Student: The target, a bacterial PadR family transcriptional regulator, presents greasy helical side chains mixed with charged ones. How can a nanobody cover the first kind while accommodating the second?

The target is: MTVAASRRTELLRGVLDLCLLAVISESPAYGYEMTKRLGDRGLVRVGEGSIYPLLGRLERDGLVETYRARSSNGGPPRKYYRPSQAGRVALAIGLPEWRATRDAVDAVLASARIEGAS

The starting nanobody is: QVQLQESGGGLVQAGGSLRLSCAASGRISSSRPMGWFRKAPGKEREFVAAIDGRSGTLYYADSVKGRFAFSRDNAKNTVYLQMNSLKPEDTAVYYCVAMKEFGLDPDVGFLSFYWGQGTQVTVSS

Folding the sequences together gives this model.
């Protein structure tokens, strides 16, 4: 009983921590802003409920720092996230590792044989 | 599965040196990113040093740069942290880490680590 959104969310969980770190490296953000930035790049089914457990782990592992500030749009103070020094190093290491992973998957998929496709 | 075992911690006077070792058991690629973190009582975990296994690029926290040196012996599956000019602020439990291999397991993220047990370093005045 797996719906299409559930499968995509499961796949994205494996890379969401890297994506979140990349997003906040552009500028600090709170949870809703992160979902918006991800969605603007086509990761549209990533809601706040999906990212807060990841943000918690990143904070416990020392990859992000937090502070409270008001959004420019007003409202109550929000918990903003930015990369720590460890987070910036993890991003610098993680991006090439992701590219290698992407390329490995593409190499395997390129070998697929599809009978009658032409 | 990777298990990491640190050794070489202890008590040392300020200005002294220690060399930490971290032996990895299990399968570990020579291209696997590895590093060191530390945790002092009442403080968050702090990055110390890391190596990008693919490029060999070394990264250091600003607080240890010039005093600590990371090295790797691939034949022994061991990384080292040479710590010189030690200060009381360096007192902490030091943890060896290795990045987990990426997979589709929903409980394993891309930036996940195996952690060692830790070794205590105490720098006295």
């Amino acid at each position: 009983m797996t719906v299409a959104a559930s499968r995509r969310t499961e796949l994205l969980r494996g890379v969401l921590d890297l994506c979140l770190l990349a997003v906040i490296s552009e500028s600090p953000a709170y949870g809703y802003e992160m979902t918006k930035r991800l969605g603007d790049r086509g990761l549209v089914r990533v809601g706040e409920g999906s990212i807060y457990p990841l943000l918690g782990r990143l904070e416990r592992d020392g990859l992000v720092e937090t502070y409270r500030a008001r959004s420019s749009n007003g409202g109550p103070p929000r918990k903003y996230y930015r990369p720590s020094q460890a987070g910036r190093v993890a991003l610098a290491i993680g991006l090439p590792e992701w590219r290698a992973t992407r390329d490995a998957v593409d190499a395997v998929l390129a070998s697929a044989r599809i009978e009658g496709a032409s | 599965q990777v298990q990491l075992q640190e050794s070489g911690g202890g008590l040392v006077q300020a200005g002294g040196s220690l060399r930490l070792s971290c032996a990895a058991s299990g399968r570990i690629s020579s291209s696997r990113p590895m590093g060191w973190f530390r945790k002092a009582p009442g403080k968050e975990r702090e990055f110390v040093a890391a190596i990008d296994g693919r490029s060999g690029t070394l990264y250091y926290a600003d607080s240890v740069k010039g005093r600590f040196a990371f090295s790797r012996d691939n034949a022994k599956n061991t990384v080292y942290l040479q710590m010189n000019s030690l200060k009381p602020e360096d007192t902490a439990v030091y943890y060896c880490v290795a990045m987990k291999e990426f997979g589709l397991d929903p409980d394993v993220g891309f930036l996940s680590f195996y952690w060692g047990q830790g070794t205590q370093v105490t720098v006295s005045s």

Tutor: All structures and binding outcomes here are computational estimates, with nothing measured. Numbering runs sequentially along each chain, without an antibody scheme. Each mutant is made from the best design so far, the incumbent, and compared with it.

Student: In the binder's CDR3 loop, Phe102 touches target Gly14 and Thr101, Pro106 meets target Arg13, and Leu111 nestles against target Asp17, Leu18, Leu21 and Leu63. What do F102I, P106Y and L111K do?

Tutor: Predicted binding is sharply reduced, and no reliable complex emerges. Burying lysine's charge among leucines is a plausible cause, though any of the mutations could contribute.

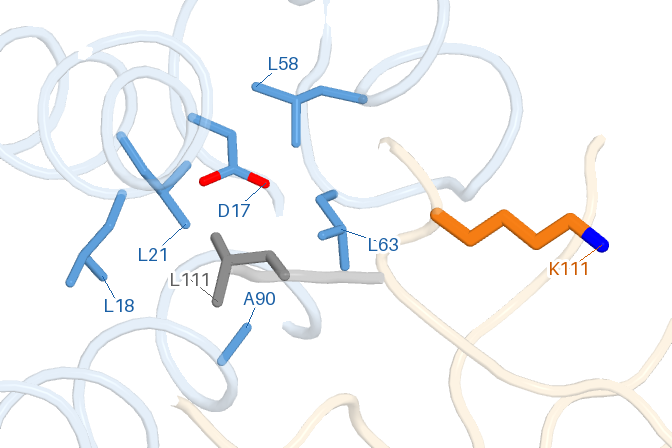
L111K is overlaid on the earlier pose near target Leu18, Leu21 and Leu63, with the old side chain gray, the new orange and target residues blue. Throughout, dashed lines are the polar contacts of just the one model drawn; the text counts only contacts that most of the models share.

Student: What about M99Q, L104M and S112E? Binder Met99 grazes target Ile93, Leu104 has no stable partner, and Ser112 hydrogen-bonds to target Arg57.

Tutor: Predicted affinity is higher, making this the incumbent. Glu112 forms a salt bridge with target Arg57, Gln99 brushes target Glu97, and Met104 stays free. Binder Leu111 and Trp115 also pick up target Leu58 and Asp61, respectively. The charge pair may help, but its effect isn't isolated.

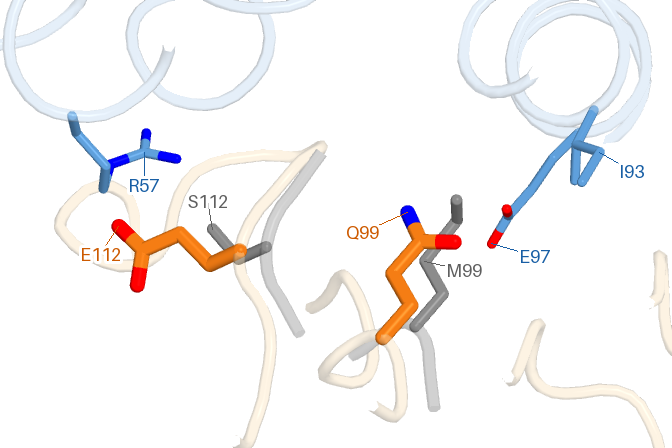
S112E and M99Q appear with target Arg57, Ile93 and Glu97.

Student: Binder Phe110 lies against target Val15, Leu18, Gly94, Glu97 and Trp98, beside Leu111 in its leucine pocket. How do F110I and L111Y fare?

Tutor: Predicted affinity is much lower. Ile110 keeps the backbone hydrogen bonds but loses target Gly94, Glu97 and Trp98, while Tyr111 hydrogen-bonds to the backbone of target Ala90. Lost aromatic coverage or a hydroxyl in greasy surroundings could be responsible.

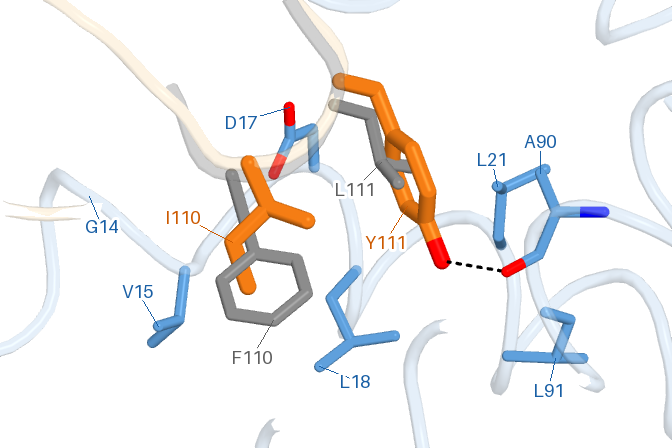
L111Y and F110I are shown with target Val15, Asp17, Leu18 and Ala90.

Student: And D107L with L111F? That alters the same pocket residue, plus an aspartate salt-bridged to target Arg13.

Tutor: Predicted binding is essentially unchanged, so the incumbent stays. Phe111 reaches target Ala90, while Leu107 gives up the bridge. A gain and a loss may cancel, or both may be small.

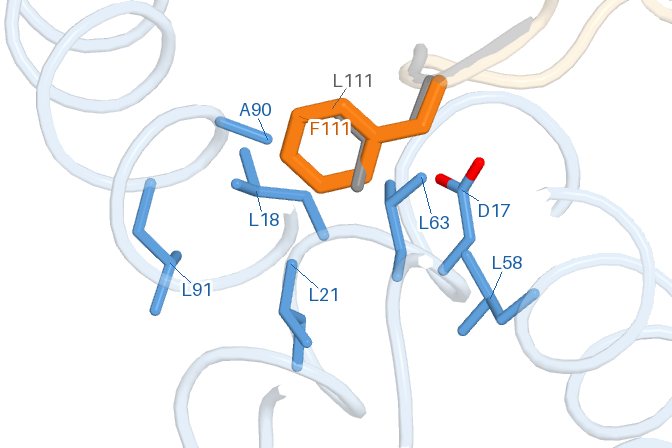
L111F sits among target Leu18, Leu21, Leu58, Leu63 and Ala90.

Student: Binder Tyr59, in CDR2, covers target Val89, Ala92 and Ile93; Glu112 pairs with target Arg57; Phe113 touches target Leu63. What follows from Y59D, E112L and F113Y?

Tutor: Greatly reduced predicted binding, with no trustworthy bound arrangement. Placing a carboxylate on a nonpolar patch while removing a charge pair is probably costly.

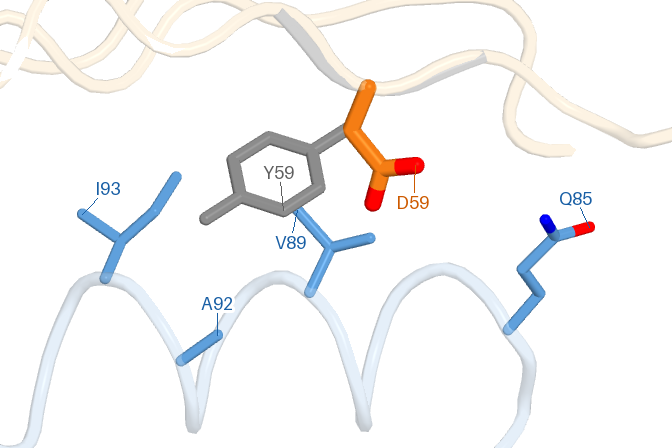
Y59D is overlaid on the earlier pose beside target Val89, Ala92 and Ile93.

Student: Binder Arg54 skims target Glu97 and Ala100, and Asp107 still pairs with target Arg13. What of R54K and D107S?

Tutor: They leave predicted binding about the same. Lys54 has no lasting contact and Ser107 only grazes Arg13, suggesting that neither original side chain is essential.

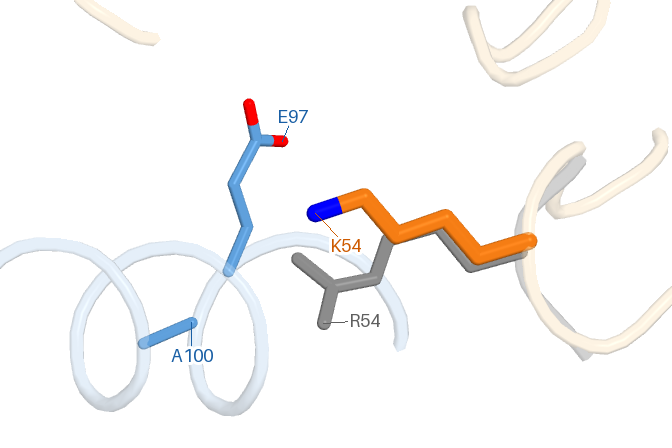
R54K is drawn with target Glu97 and Ala100.

Student: Binder Gly109 lightly touches target Gly14, Asp17 and Arg57. What does G109P do?

Tutor: It lowers predicted affinity. Pro109 rests on Arg57, and binder Glu112 loses its packing there. Proline's constrained backbone may suit this loop poorly.

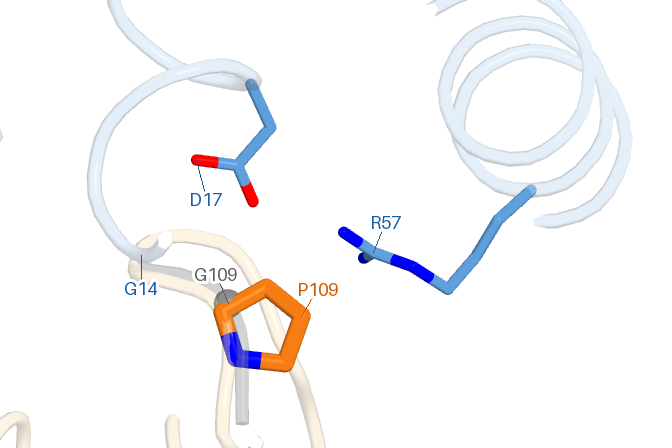
G109P appears beside target Gly14, Asp17 and Arg57.

Student: And P106W, where the proline now only brushes target Arg13?

Tutor: Predicted binding is reduced. Trp106 reaches target Glu10, but binder Phe110 loses target Val15, so the bulk may disturb more useful packing.

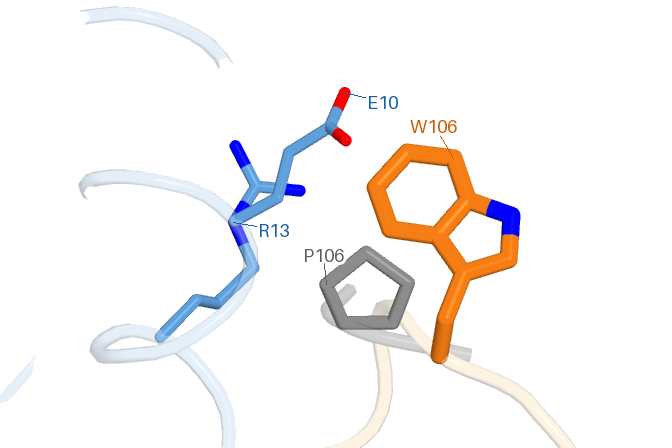
P106W is shown with target Glu10 and Arg13.

Student: What does D107S do alone, given the aspartate's bridge to target Arg13?

Tutor: Predicted binding is effectively unchanged. Ser107 holds no steady contact, so the bridge looks dispensable, perhaps because water competes for both charges.

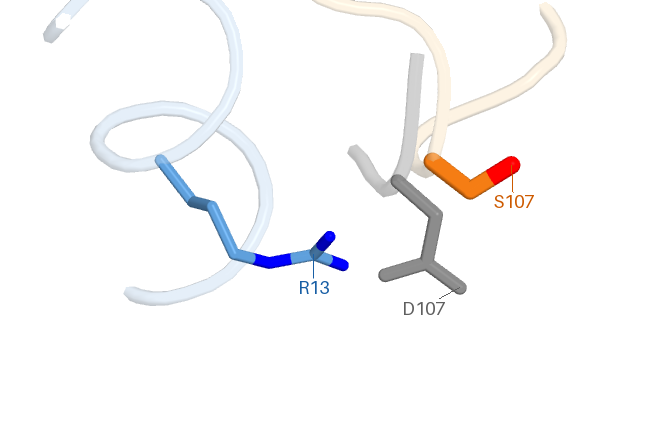
D107S is drawn with target Arg13.

Student: Binder Pro33 rests on target Ile93, and Val108 grazes target Gly14. How about P33A with V108Y?

Tutor: This mutant has lower predicted affinity. Both contacts persist; binder Gln99 gains a hydrogen bond to target Glu97, while Phe113 loses target Leu63. These shifts don't clearly explain the result.

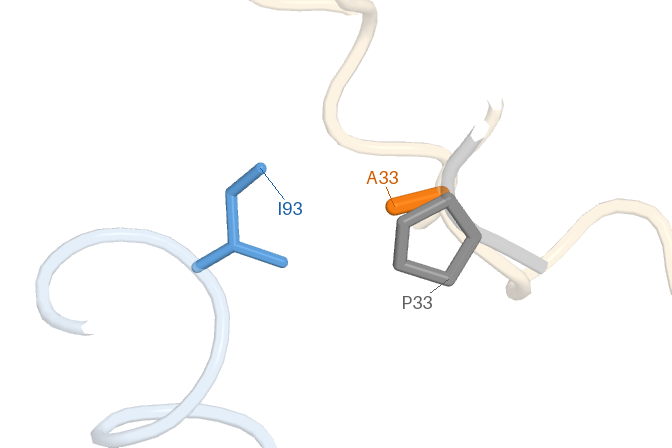
P33A appears next to target Ile93.

Student: Binder Asp52 also touches target Ile93, part of the patch under Tyr59. What happens with D52I and Y59F?

Tutor: Predicted affinity is far lower, and the binder cannot be placed confidently. Their polar groups may support the local structure, but the effects can't be separated.

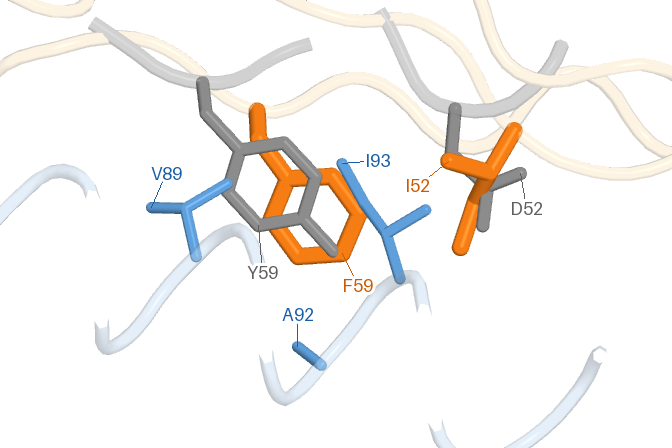
Y59F and D52I are shown with target Val89, Ala92 and Ile93.

Student: And V108D, at the valine skimming target Gly14?

Tutor: Predicted binding is roughly unchanged. Asp108 skims it too, probably leaving its charge in water.

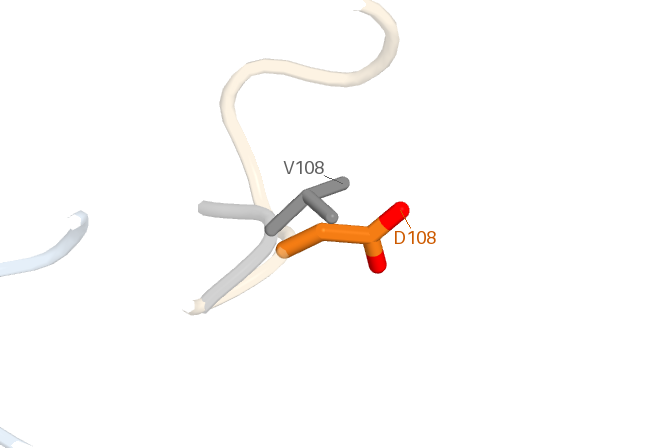
V108D is shown with no target residue close enough to draw.

Student: Binder Met104 lacks a steady partner, and Leu111 occupies the leucine pocket. What about M104L with L111F?

Tutor: Predicted binding is improved, and this becomes the incumbent. Phe111 keeps the pocket contacts and adds target Ala90, binder Phe113 gains target Asp61, and Leu104 stays free. Fuller packing may help, but L111F gave no net gain alongside D107L, so its companion mutation may matter.

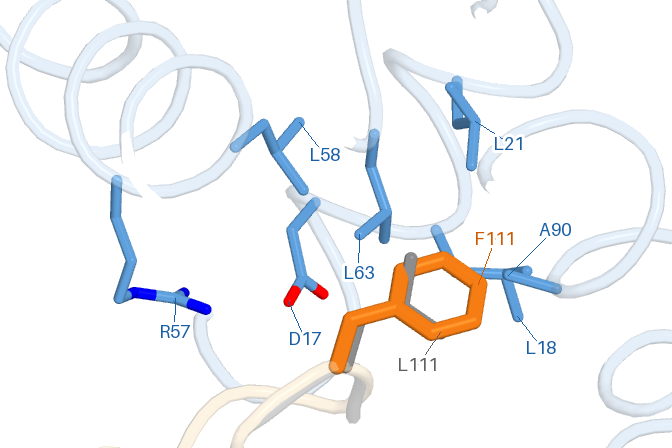
L111F is surrounded by target Leu18, Leu21, Leu58, Leu63 and Ala90.

Student: Binder Gly103 makes no stable target contact. What does G103T bring?

Tutor: Higher predicted affinity, so it is carried forward. Thr103 has no steady contact either, but binder Phe102 gains target Thr101, while Glu112 loses its bridge to target Arg57. Threonine may restrict the loop and position its neighbor.

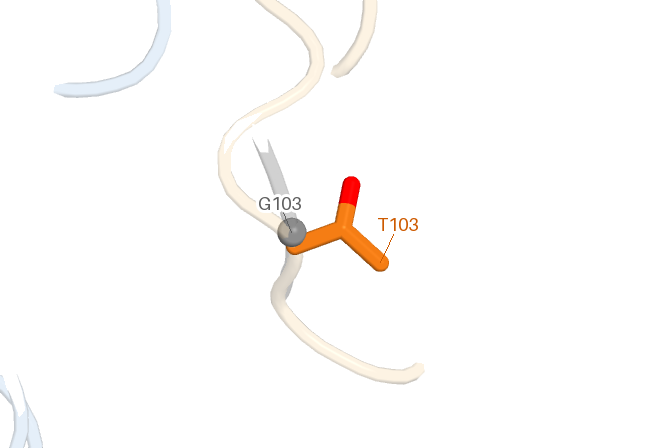
G103T is shown with no target residue within drawing range.

Student: Binder Pro106 now lies against target Arg13, Val108 near target Gly14, and Glu112 against target Arg57. How do P106N, V108F and E112S do?

Tutor: Together they reduce predicted binding. Asn106 loses contact, Phe108 and Ser112 merely brush Arg57, and binder Phe102 trades target Thr101 for Gly14. Looser loop packing is a possible reason.

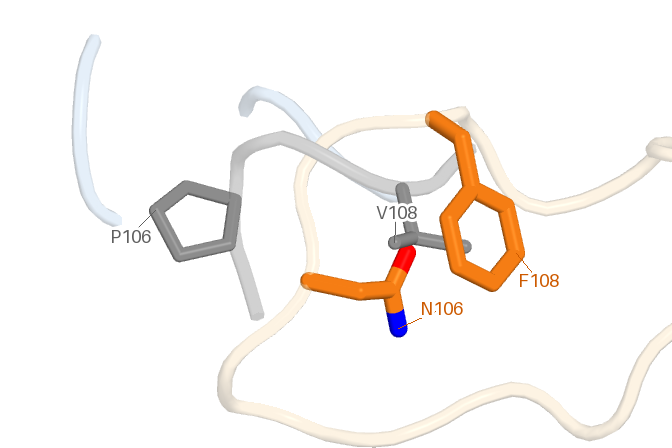
P106N and V108F are shown with the old binder overlaid on the new pose and no target residue close enough to draw.

Student: What about Y59K and V108G? The tyrosine covers target Val89 and Ile93, and the valine still grazes target Gly14.

Tutor: Predicted binding is greatly reduced. Lys59 keeps only Val89, and Gly108 skims target Arg13 and Gly14. CDR3 also loses packing on target Trp98 and Arg13 and a backbone hydrogen bond to target Arg57. Both the missing ring and added flexibility could contribute.

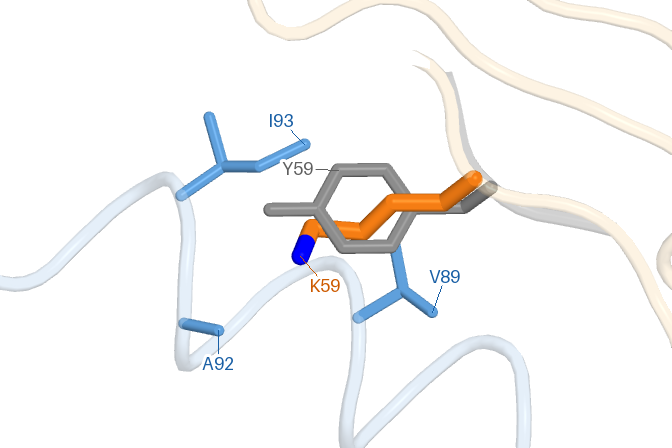
Y59K appears with target Val89, Ala92 and Ile93.

Student: And G109Q with F111I? The glycine brushes target Gly14, Asp17 and Arg57, while the phenylalanine fills the leucine pocket.

Tutor: Predicted affinity is lower. Gln109 adds packing and hydrogen bonds to the target backbone at Arg13 and Asp17, but Ile111 loses target Leu21, Leu58 and Leu63. The new contacts may fail to repay an underfilled pocket.

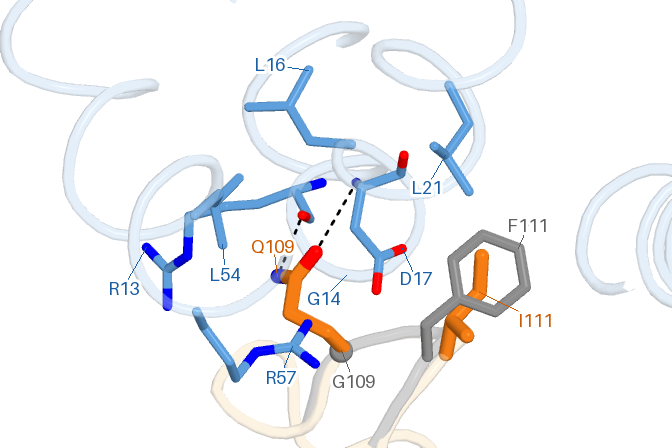
F111I and G109Q are drawn with target Arg13, Asp17, Leu21 and Arg57.

Student: Which design is best overall?

Tutor: The incumbent carrying M99Q, G103T, L111F and S112E, whose predicted binding is greatly improved over the start: QVQLQESGGGLVQAGGSLRLSCAASGRISSSRPMGWFRKAPGKEREFVAAIDGRSGTLYYADSVKGRFAFSRDNAKNTVYLQMNSLKPEDTAVYYCVAQKEFTLDPDVGFFEFYWGQGTQVTVSS

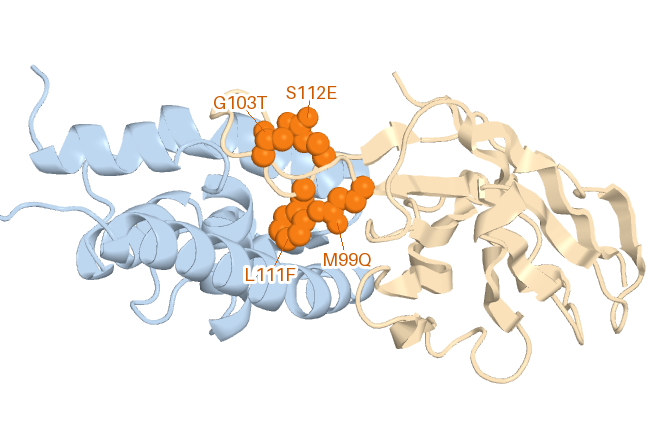
The whole final complex shows the target in pale blue, the binder in pale orange, and side chains differing from the start as orange spheres.

Student: So what does this target want from a binder?

Tutor: The predictions favor a hydrophobic CDR3 core, with backbone hydrogen bonds to target Gly14, Asp17 and Arg57. Binder Phe110 covers target Val15 and Leu18, and phenylalanine or leucine at 111 fills the leucine pocket. Binder Phe102 meets target Trp98 and Thr101, while binder Pro33, Phe47, Asp52 and Tyr59 cover the helix bearing target Val89 and Ile93. The favored loop also has Thr103, Pro106, Gly109 and Glu112, whereas 107 tolerates serine and 108 aspartate.

They argue against charge at 59, lysine, tyrosine or isoleucine at 111, shrinking 110, and making 52 and 59 both nonpolar, though those warnings come from combined mutations. Tryptophan at 106 and proline at 109 each reduce predicted binding alone, despite making new contacts.